# A nanobody against the strand face of an Acinetobacter pilin

The most distinctive residue of this site is a lysine on one of the strands, with a charged tip on a long, greasy stem and nonpolar side chains nearby. It belongs to a type IV pilin protein from an unclassified Acinetobacter, and the binder is a 126-residue nanobody.

Target sequence: MKKSQLRAAQNDLVALSLVFENYYQRNLSYPNVDYADTNALIASTAFPQWSPSKKEIFEFSSAKVNAGKGYELLATAKSSSNLNGCILKITNTNTRTATTSCEGKTSW

Starting nanobody: QVQLVESGGGLVQAGDSLRLSCAASGRTSDLKTVAWFRQAPGKEREFVAAISLFLGITYYADSVRGRFTISKDNAKNTVNLRMNSLKSEDTAIYYCAAEEYFLLPDEIKPENFDYWGQGTQVTVSS

This is the structural model for those sequences.
């Protein structure tokens, strides 16, 4: 189901955001590094035990903001999926946006 | 801390091609989104094309899709707009704009860009 795949990716992003907040509490900064894909995020020692539930459908990435004072976390549907073009985004200010390919909603 | 300089504008005939370049200098490693906007006399700035520097994803206005191509040249640290099949309606000042946030299509608006070039004139004659 597209809907359950979307919710799984949304939950994975929220879980990642909590890992980023925990990083901030330990380091007084968010990571000042971009992580371009799921493998980079999983391989990082900064994010122990986070992994996505639906990595076959979505690629996960994170973008640093303002030299580690913020972040943007992304779940990008893989081009082979039936959600192609869907990008989900969550920020350190809890802004949750999406492309219309995520079943028409631009926020979540 | 970021300076943008457009180049490549000029006078061309309808049907011609033209290549605009946007050169970025300063603290450019934080940039995530680059877009081209254009402004014809008496009109508002309008979106033309955008590229995510982070993921390489491109977006185009309907009026230019299929004719214009936005791309990044990492070696030159430039973002280029190749404009094919130019029409008189494409006559405008073209502006390069950049932003540190990864902007989704609905967020690509002039007010969401912190850095702007001074513009380059493109004139397409019949």
């Amino acid at each position: 189901m597209k809907k359950s795949q979307l919710r799984a990716a949304q939950n994975d992003l929220v879980a990642l955001s909590l890992v980023f907040e925990n990083y901030y509490q330990r380091n007084l900064s968010y990571p000042n590094v971009d992580y371009a894909d799921t493998n980079a995020l999983i391989a990082s020692t900064a994010f122990p035990q986070w992994s996505p539930s639906k990595k076959e459908i979505f690629e996960f990435s994170s973008a640093k903001v303002n030299a580690g004072k913020g972040y943007e976390l992304l779940a990008t549907a893989k081009s082979s999926s039936n959600l192609n073009g869907c990008i989900l985004k969550i920020t350190n200010t809890n802004t949750r946006t999406a492309t219309t390919s995520c079943e028409g909603k631009t926020s979540w | 801390q970021v300076q943008l300089v457009e180049s490549g504008g000029g006078l061309v005939q309808a049907g011609d091609s033209l290549r605009l370049s946007c050169a970025a200098s300063g603290r450019t490693s934080d940039l995530k989104t680059v877009a081209w906007f254009r402004q014809a006399p008496g009109k508002e700035r309008e979106f033309v094309a955008a590229i995510s520097l982070f993921l390489g994803i491109t977006y185009y206005a309907d009026s230019v899709r299929g004719r214009f191509t936005i791309s990044k040249d990492n070696a030159k640290n430039t973002v280029n707009l190749r404009m094919n099949s130019l029409k008189s309606e494409d006559t405008a000042i073209y502006y390069c704009a950049a932003e540190e946030y990864f902007l989704l299509p609905d967020e690509i608006k002039p007010e969401n860009f912190d850095y702007w070039g001074q513009g380059t004139q493109v004139t397409v004659s019949s």

Numbering is sequential along each chain and follows no antibody scheme. All structures and outcomes here are model predictions, untested at the bench.

That lysine is pilin Lys89, which initially forms a salt bridge with nanobody Glu107 in CDR3. CDR1 pairs Asp30 with pilin Lys64 and Lys32 with pilin Asp34, while CDR2 lays Phe54 between them and the pilin's Leu74. Each round is compared with the working design, meaning the best one so far.

## CDR2 and CDR3 across the strands

Round 1 makes Leu55Val in CDR2 and Leu104Arg in CDR3, and predicted affinity decreases. Leu104 lies against pilin Ile87 and Thr97 through Thr99, whereas Arg104 forms a salt bridge with Glu21 in a different pose. Position 55 moves too, from the edge of the site to pilin Val19. A charge may suit the original patch poorly, and the pair is dropped.

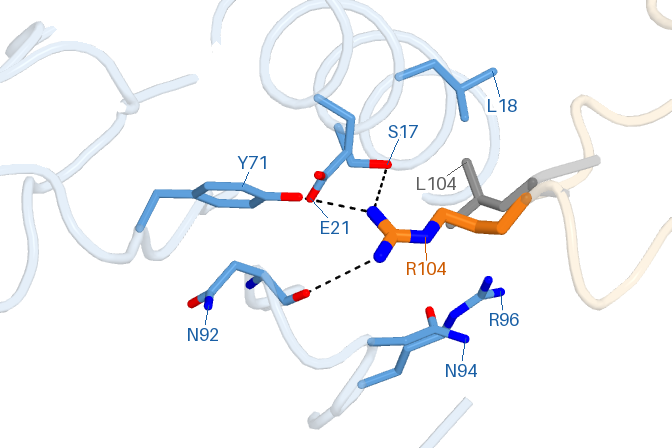
Leu104Arg near pilin Ser17, Glu21 and Tyr71, with the old binder laid onto the new pose; in close-ups the old side chain is gray, the new one orange and the target's residues blue. Only one of the repeated predictions is pictured each time, with dashes for its possible hydrogen bonds; the text counts only contacts that most of the models share.

Round 2 combines Phe54Leu, Leu55Ile and Tyr101His, which together are predicted to be beneficial. Leu54 keeps pilin Asp34 and Ala36 from the ring's broader footprint, and Ile55 stays peripheral. In CDR3, His101 retains the tyrosine's contacts with pilin Val65 and Glu72 and adds a hydrogen bond to Glu72. That bond is a plausible contributor, though it is not isolated. All three mutations enter the working design.

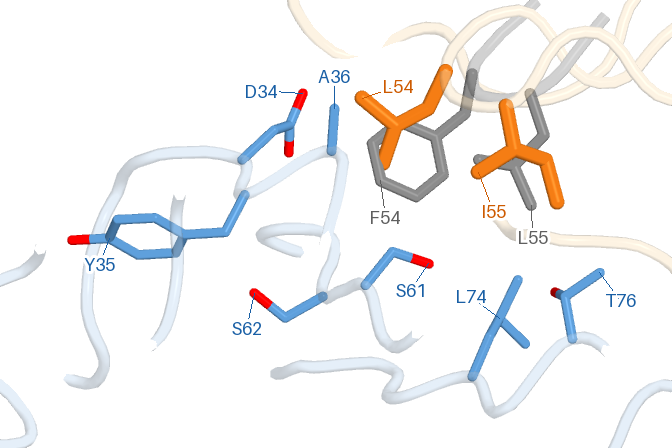
Phe54Leu and Leu55Ile beside pilin Asp34, Ala36, Ser61 and Leu74.

With His101Lys and Asp114Ala in round 3, predicted affinity is essentially unchanged. Lys101 still touches pilin Glu72 but gives up the hydrogen bond and Val65. Its positive charge near the glutamate might compensate, although no salt bridge appears. CDR3 position 114 has no lasting target contact either way, and neither mutation is kept.

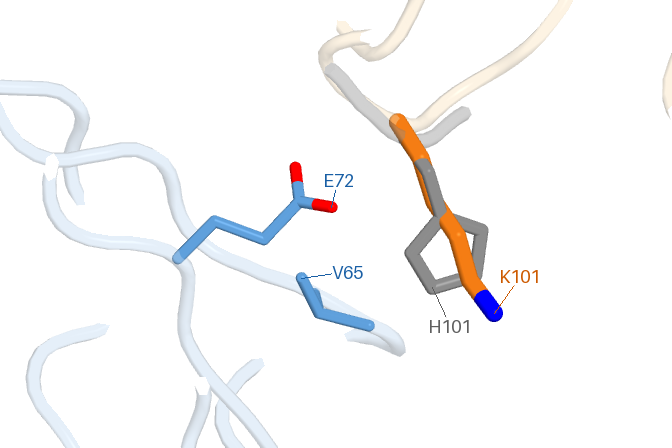
His101Lys with pilin Val65 and Glu72.

In round 4, Ile55Thr plus Pro105Tyr scores below the working design. Thr55 only grazes pilin Ser61 and Leu74, and Tyr105 loses the proline's contact with Thr99. Nanobody Tyr59 and Leu104 pick up contacts with Ile87 and Thr99, respectively, without making up the difference. Proline may help hold CDR3 in shape, and it stays, as does Ile55.

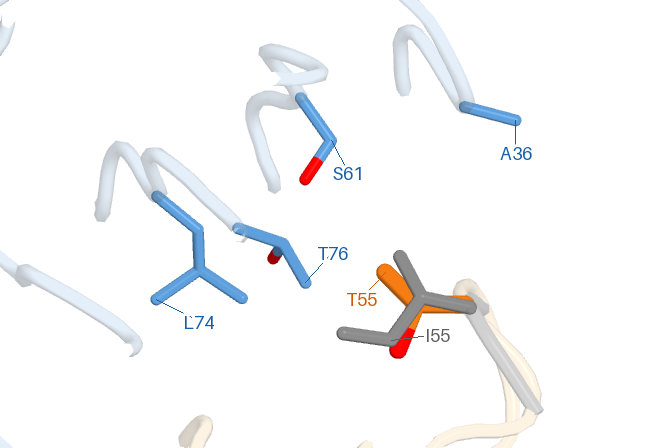
Ile55Thr near pilin Ala36, Ser61, Leu74 and Thr76.

Predicted affinity increases in round 5 with Phe102Leu and Asp114Arg, both in CDR3. Like the phenylalanine, Leu102 rests on pilin Ala63, Glu72 and Leu74, and its backbone hydrogen-bonds to Glu72 and Lys89. An aromatic ring therefore seems unnecessary here. Arg114 stays clear of the target, so the contacts do not explain the gain. Both are carried forward.

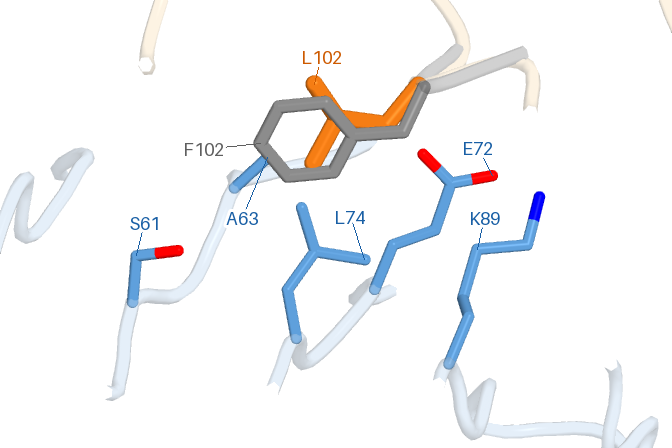
Phe102Leu among pilin Ala63, Glu72, Leu74 and Lys89.

Round 6 tries Leu54Phe with Leu104Asp, and predicted affinity decreases sharply. The model cannot place this variant reliably, so only the old contacts are informative. Leu104 lies on pilin Ile87, Lys89, Thr97 and Ala98, where a short carboxylate would be costly to strip of water. That is a likely problem, but the changed contact with Asp34, Ala36 and Ala63 at position 54 may also count. The leucines remain.

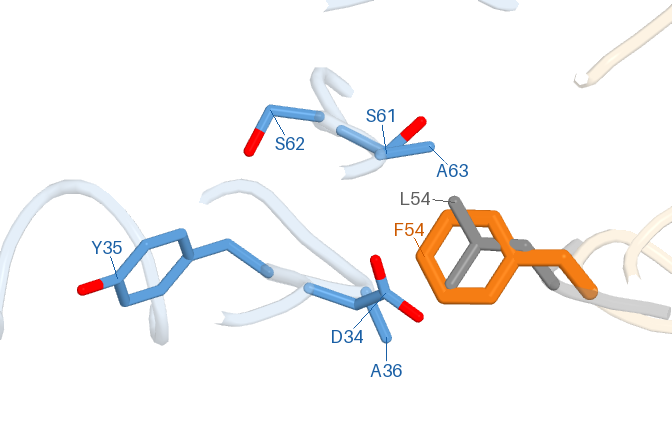
Leu54Phe with pilin Asp34, Ala36, Ser61 and Ala63.

Round 7 brings Ile57Leu in CDR2 and Leu102Pro, a pair that scores above the working design. Position 57 skims pilin Thr76 and Ile87 before and after. Pro102 keeps the leucine's three packing partners and the backbone bond to Lys89, but loses the one to Glu72, as proline has no amide hydrogen. A stiffer loop may outweigh that loss.

Nanobody Leu54 also shifts from pilin Ala36 and Ala63 toward Ser61 and Ser62, and Lys32 settles against Asp34. Both mutations are adopted.

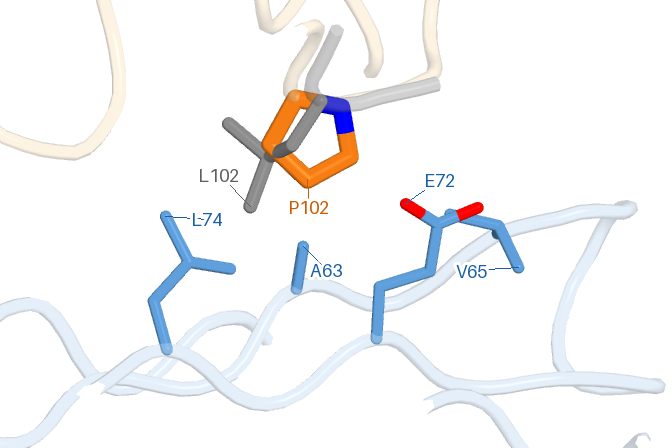
Leu102Pro against pilin Ala63, Val65, Glu72 and Leu74.

## The patches around pilin Leu74 and Ile87

Leu54Arg and His101Ile, in round 8, are predicted to be strongly deleterious and are discarded. No dependable pose emerges. Leu54 had been covering pilin Asp34, Ser61, Ser62 and Leu74, where arginine may be too long and polar despite the nearby acid. Isoleucine also cannot make the side-chain hydrogen bonds that histidine offers, and His101 by now bonds to both Asn66 and Glu72.

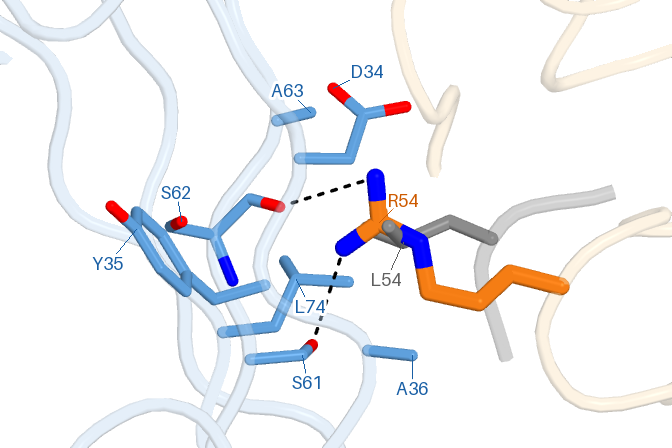
Leu54Arg beside pilin Asp34, Ser61, Ser62 and Leu74.

Round 9 introduces Ser29Tyr, Leu54Asp and Leu104Ile, with a large decrease in predicted affinity. Again the placement is uncertain. Ser29 in CDR1 has no regular partner to lose, but Asp54 would put a negative charge beside pilin Asp34. Isoleucine branches closer to the backbone than leucine and might fit the Ile87 patch differently. These effects cannot be separated, and none of the three is kept.

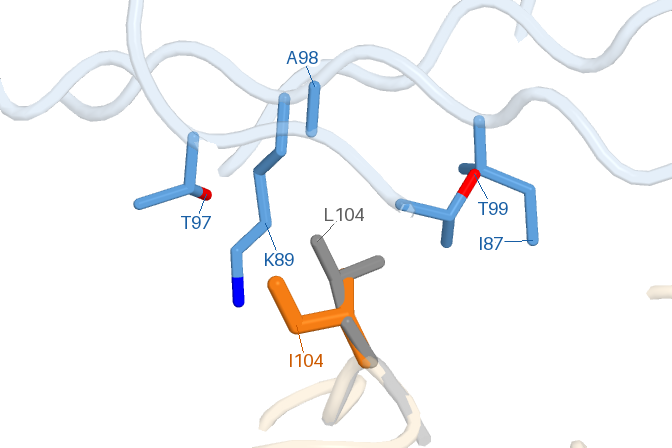
Leu104Ile near pilin Ile87, Lys89 and Thr97, with the variant laid onto the earlier design's pose.

In round 10, the CDR3 trio Glu100Ser, Leu104Thr and Glu107Ser scores far below the working design, which stands. The model finds no convincing arrangement. Glu100 only brushes pilin Lys64 through Asn66, so the other two look more consequential. Threonine offers Ile87 less nonpolar surface, and serine cannot replace the salt bridge to Lys89.

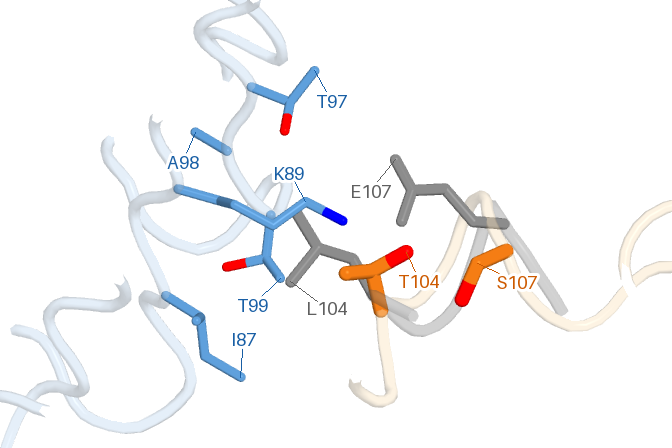
Leu104Thr and Glu107Ser near pilin Ile87, Lys89 and Thr99, with the variant laid onto the earlier design's pose.

Predicted affinity decreases steeply for Ser29Lys with Leu104Tyr in round 11. Position 29 remains away from the target. Tyr104 still meets pilin Ile87 and Lys89, and it hydrogen-bonds to Thr97 and the Ala98 backbone. However, nanobody Leu54 loses Leu74 and Pro105 loses Thr99. The larger ring may gain its local bonds by unseating other parts of the binder. The pair is set aside.

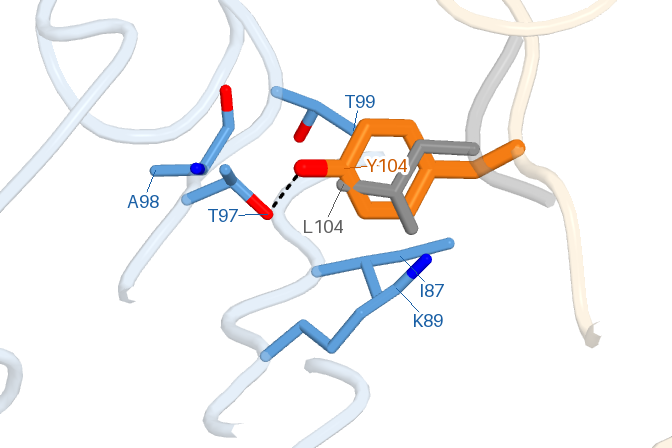
Leu104Tyr with pilin Ile87, Lys89, Thr97, Ala98 and Thr99.

Round 12 tests Leu54Phe, Leu57Ala and Leu104Ser, predicted to be highly deleterious together. Phe54 keeps the leucine's partners and adds pilin Ala63, but nanobody Lys32 no longer nestles against Asp34. Ala57 loses its faint contacts, and Ser104 only grazes Ile87, Lys89 and Thr99. Uncovering that patch probably costs more than the ring can return, and the working design is unchanged.

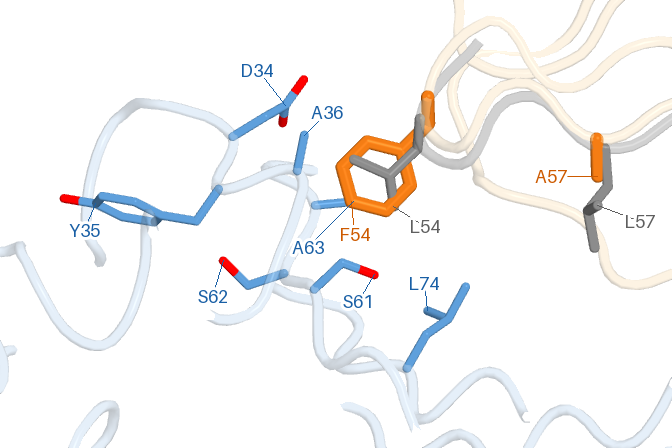
Leu54Phe and Leu57Ala near pilin Asp34, Ser61, Ala63 and Leu74.

## CDR1 and CDR2 around pilin Asp34

The CDR2 pair Leu54Ser and Tyr59Phe scores below the working design in round 13 and is not retained. Position 59 touches pilin Ile87 lightly with or without its hydroxyl. Ser54 gives up the leucine's packing for a glancing contact with Ala36, and nanobody Lys32 again loses its close fit to Asp34. Serine seems too small to fill this space.

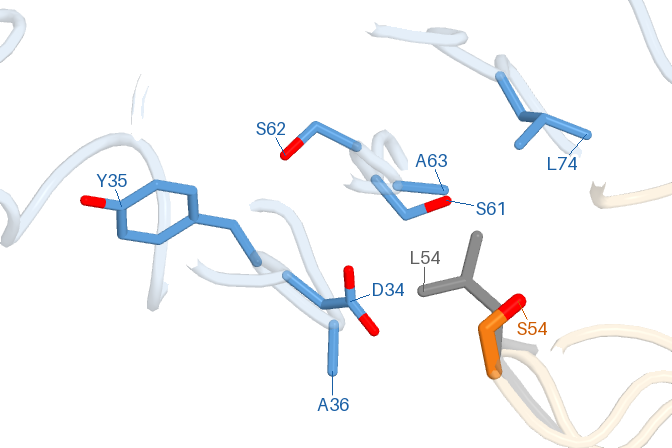
Leu54Ser beside pilin Asp34, Ala36, Ser61 and Leu74.

Round 14 pairs Lys32Ser with Glu107Leu, and predicted affinity decreases greatly. The variant has no trustworthy pose. Lys32 had supplied a salt bridge to pilin Asp34, contact with Ala63 and a hydrogen bond to the Lys64 backbone, while Glu107 paired with Lys89. Losing charge pairs on two loops at once could explain the result, though their shares are unknown. Both charged residues stay.

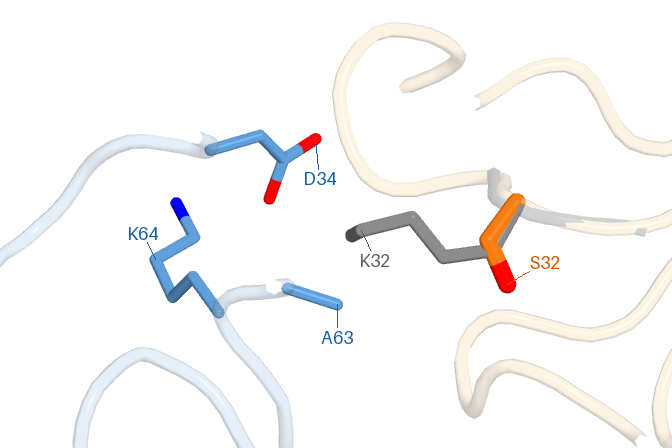
Lys32Ser near pilin Asp34, Ala63 and Lys64, with the variant laid onto the earlier design's pose.

Leu54Phe with Pro105Val, in round 15, is predicted to be deleterious. Phe54 gains pilin Ala63 but loses Leu74, and nanobody Lys32 loosens its packing against Asp34. Val105 scarcely reaches Thr99, which Leu104 now contacts instead. Either a poorer CDR2 fit or a more flexible CDR3 could be responsible, and neither mutation goes forward.

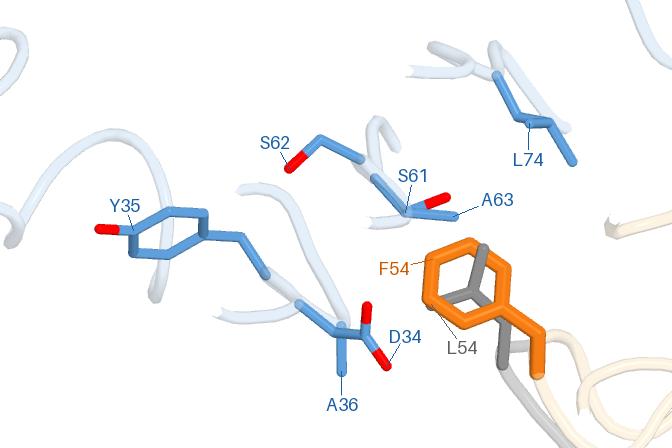
Leu54Phe with pilin Asp34, Ser62, Ala63 and Leu74.

## CDR3 around pilin Lys89

In round 16, Asp106Ser and Glu107Phe score far below the working design and are dropped. The model cannot settle on a binding mode. Nanobody Asp106 has only a marginal contact with pilin Thr106, so the salt bridge from Glu107 to Lys89 is the more obvious loss. Phenylalanine could lean on the lysine's stem but cannot balance its charge.

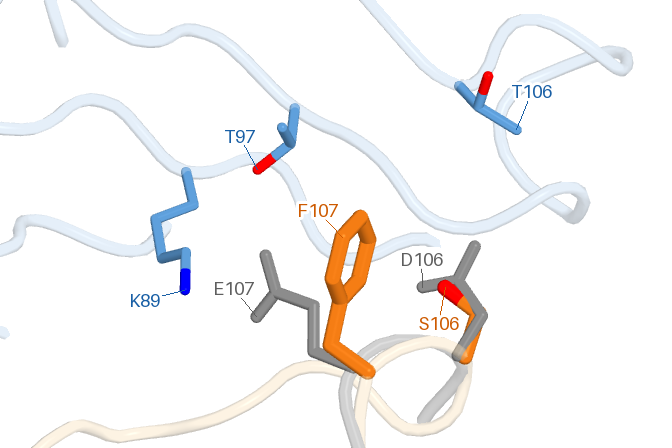
Asp106Ser and Glu107Phe near pilin Lys89, Thr97 and Thr106, with the variant laid onto the earlier design's pose.

Round 17 makes Leu57Phe, Pro102Arg and Leu104Glu, and predicted affinity decreases by a wide margin. With no reliable pose, the explanation is tentative. Phe57 adds bulk at the rim, while two charges replace nonpolar residues that sat on pilin Leu74 and Ile87. Glu72 and Lys89 offer opposite charges nearby, but pairing with them may not repay the lost packing. None is adopted.

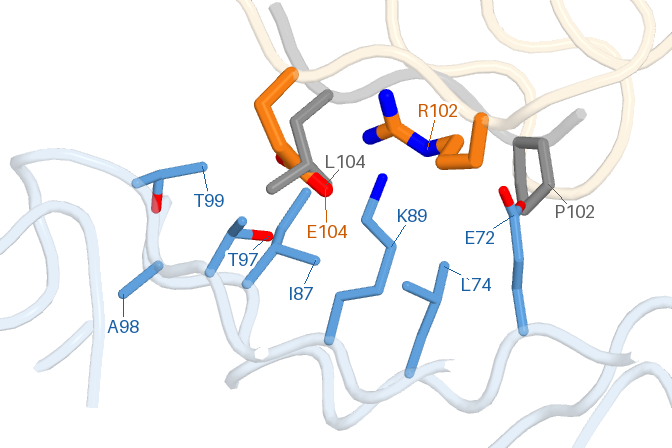
Pro102Arg and Leu104Glu among pilin Glu72, Leu74, Ile87 and Lys89.

## What this surface asks of a binder

The best design overall is the one from round 7, carrying Phe54Leu, Leu55Ile, Ile57Leu, Tyr101His, Phe102Pro and Asp114Arg. It scores far above the starting nanobody, and its interface is predicted with confidence.

Final nanobody: QVQLVESGGGLVQAGDSLRLSCAASGRTSDLKTVAWFRQAPGKEREFVAAISLLIGLTYYADSVRGRFTISKDNAKNTVNLRMNSLKSEDTAIYYCAAEEHPLLPDEIKPENFRYWGQGTQVTVSS

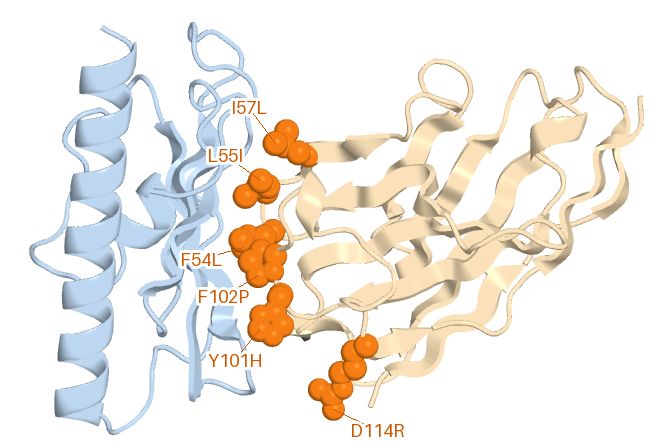
The whole final complex, with the target pale blue, the binder pale orange and the side chains that differ from the start as orange spheres.

The predictions favor compact nonpolar side chains in the middle of the site. Nanobody Leu54, Ile55 and Pro102 gather around pilin Leu74, Leu104 covers Ile87 and the adjoining strand, and Pro105 rests on Thr99. His101 suits the polar edge at Asn66 and Glu72, although a lysine-bearing variant does about as well.

Around that core, the models favor complementary charges: nanobody Lys32 for pilin Asp34, Glu107 for Lys89 and Asp30 for Lys64. Asp30 is never varied, nor is Arg27, which sits close to the like-charged Lys64.

The changes to avoid, on these predictions, are charged or small polar residues at binder positions 54 and 104, extra bulk at 104, and loss of Pro105 or the salt bridges from 32 and 107. Every variant replacing Leu104 scores lower, even one with added hydrogen bonds. Because mutations always come in groups, these preferences are inferred from recurring patterns.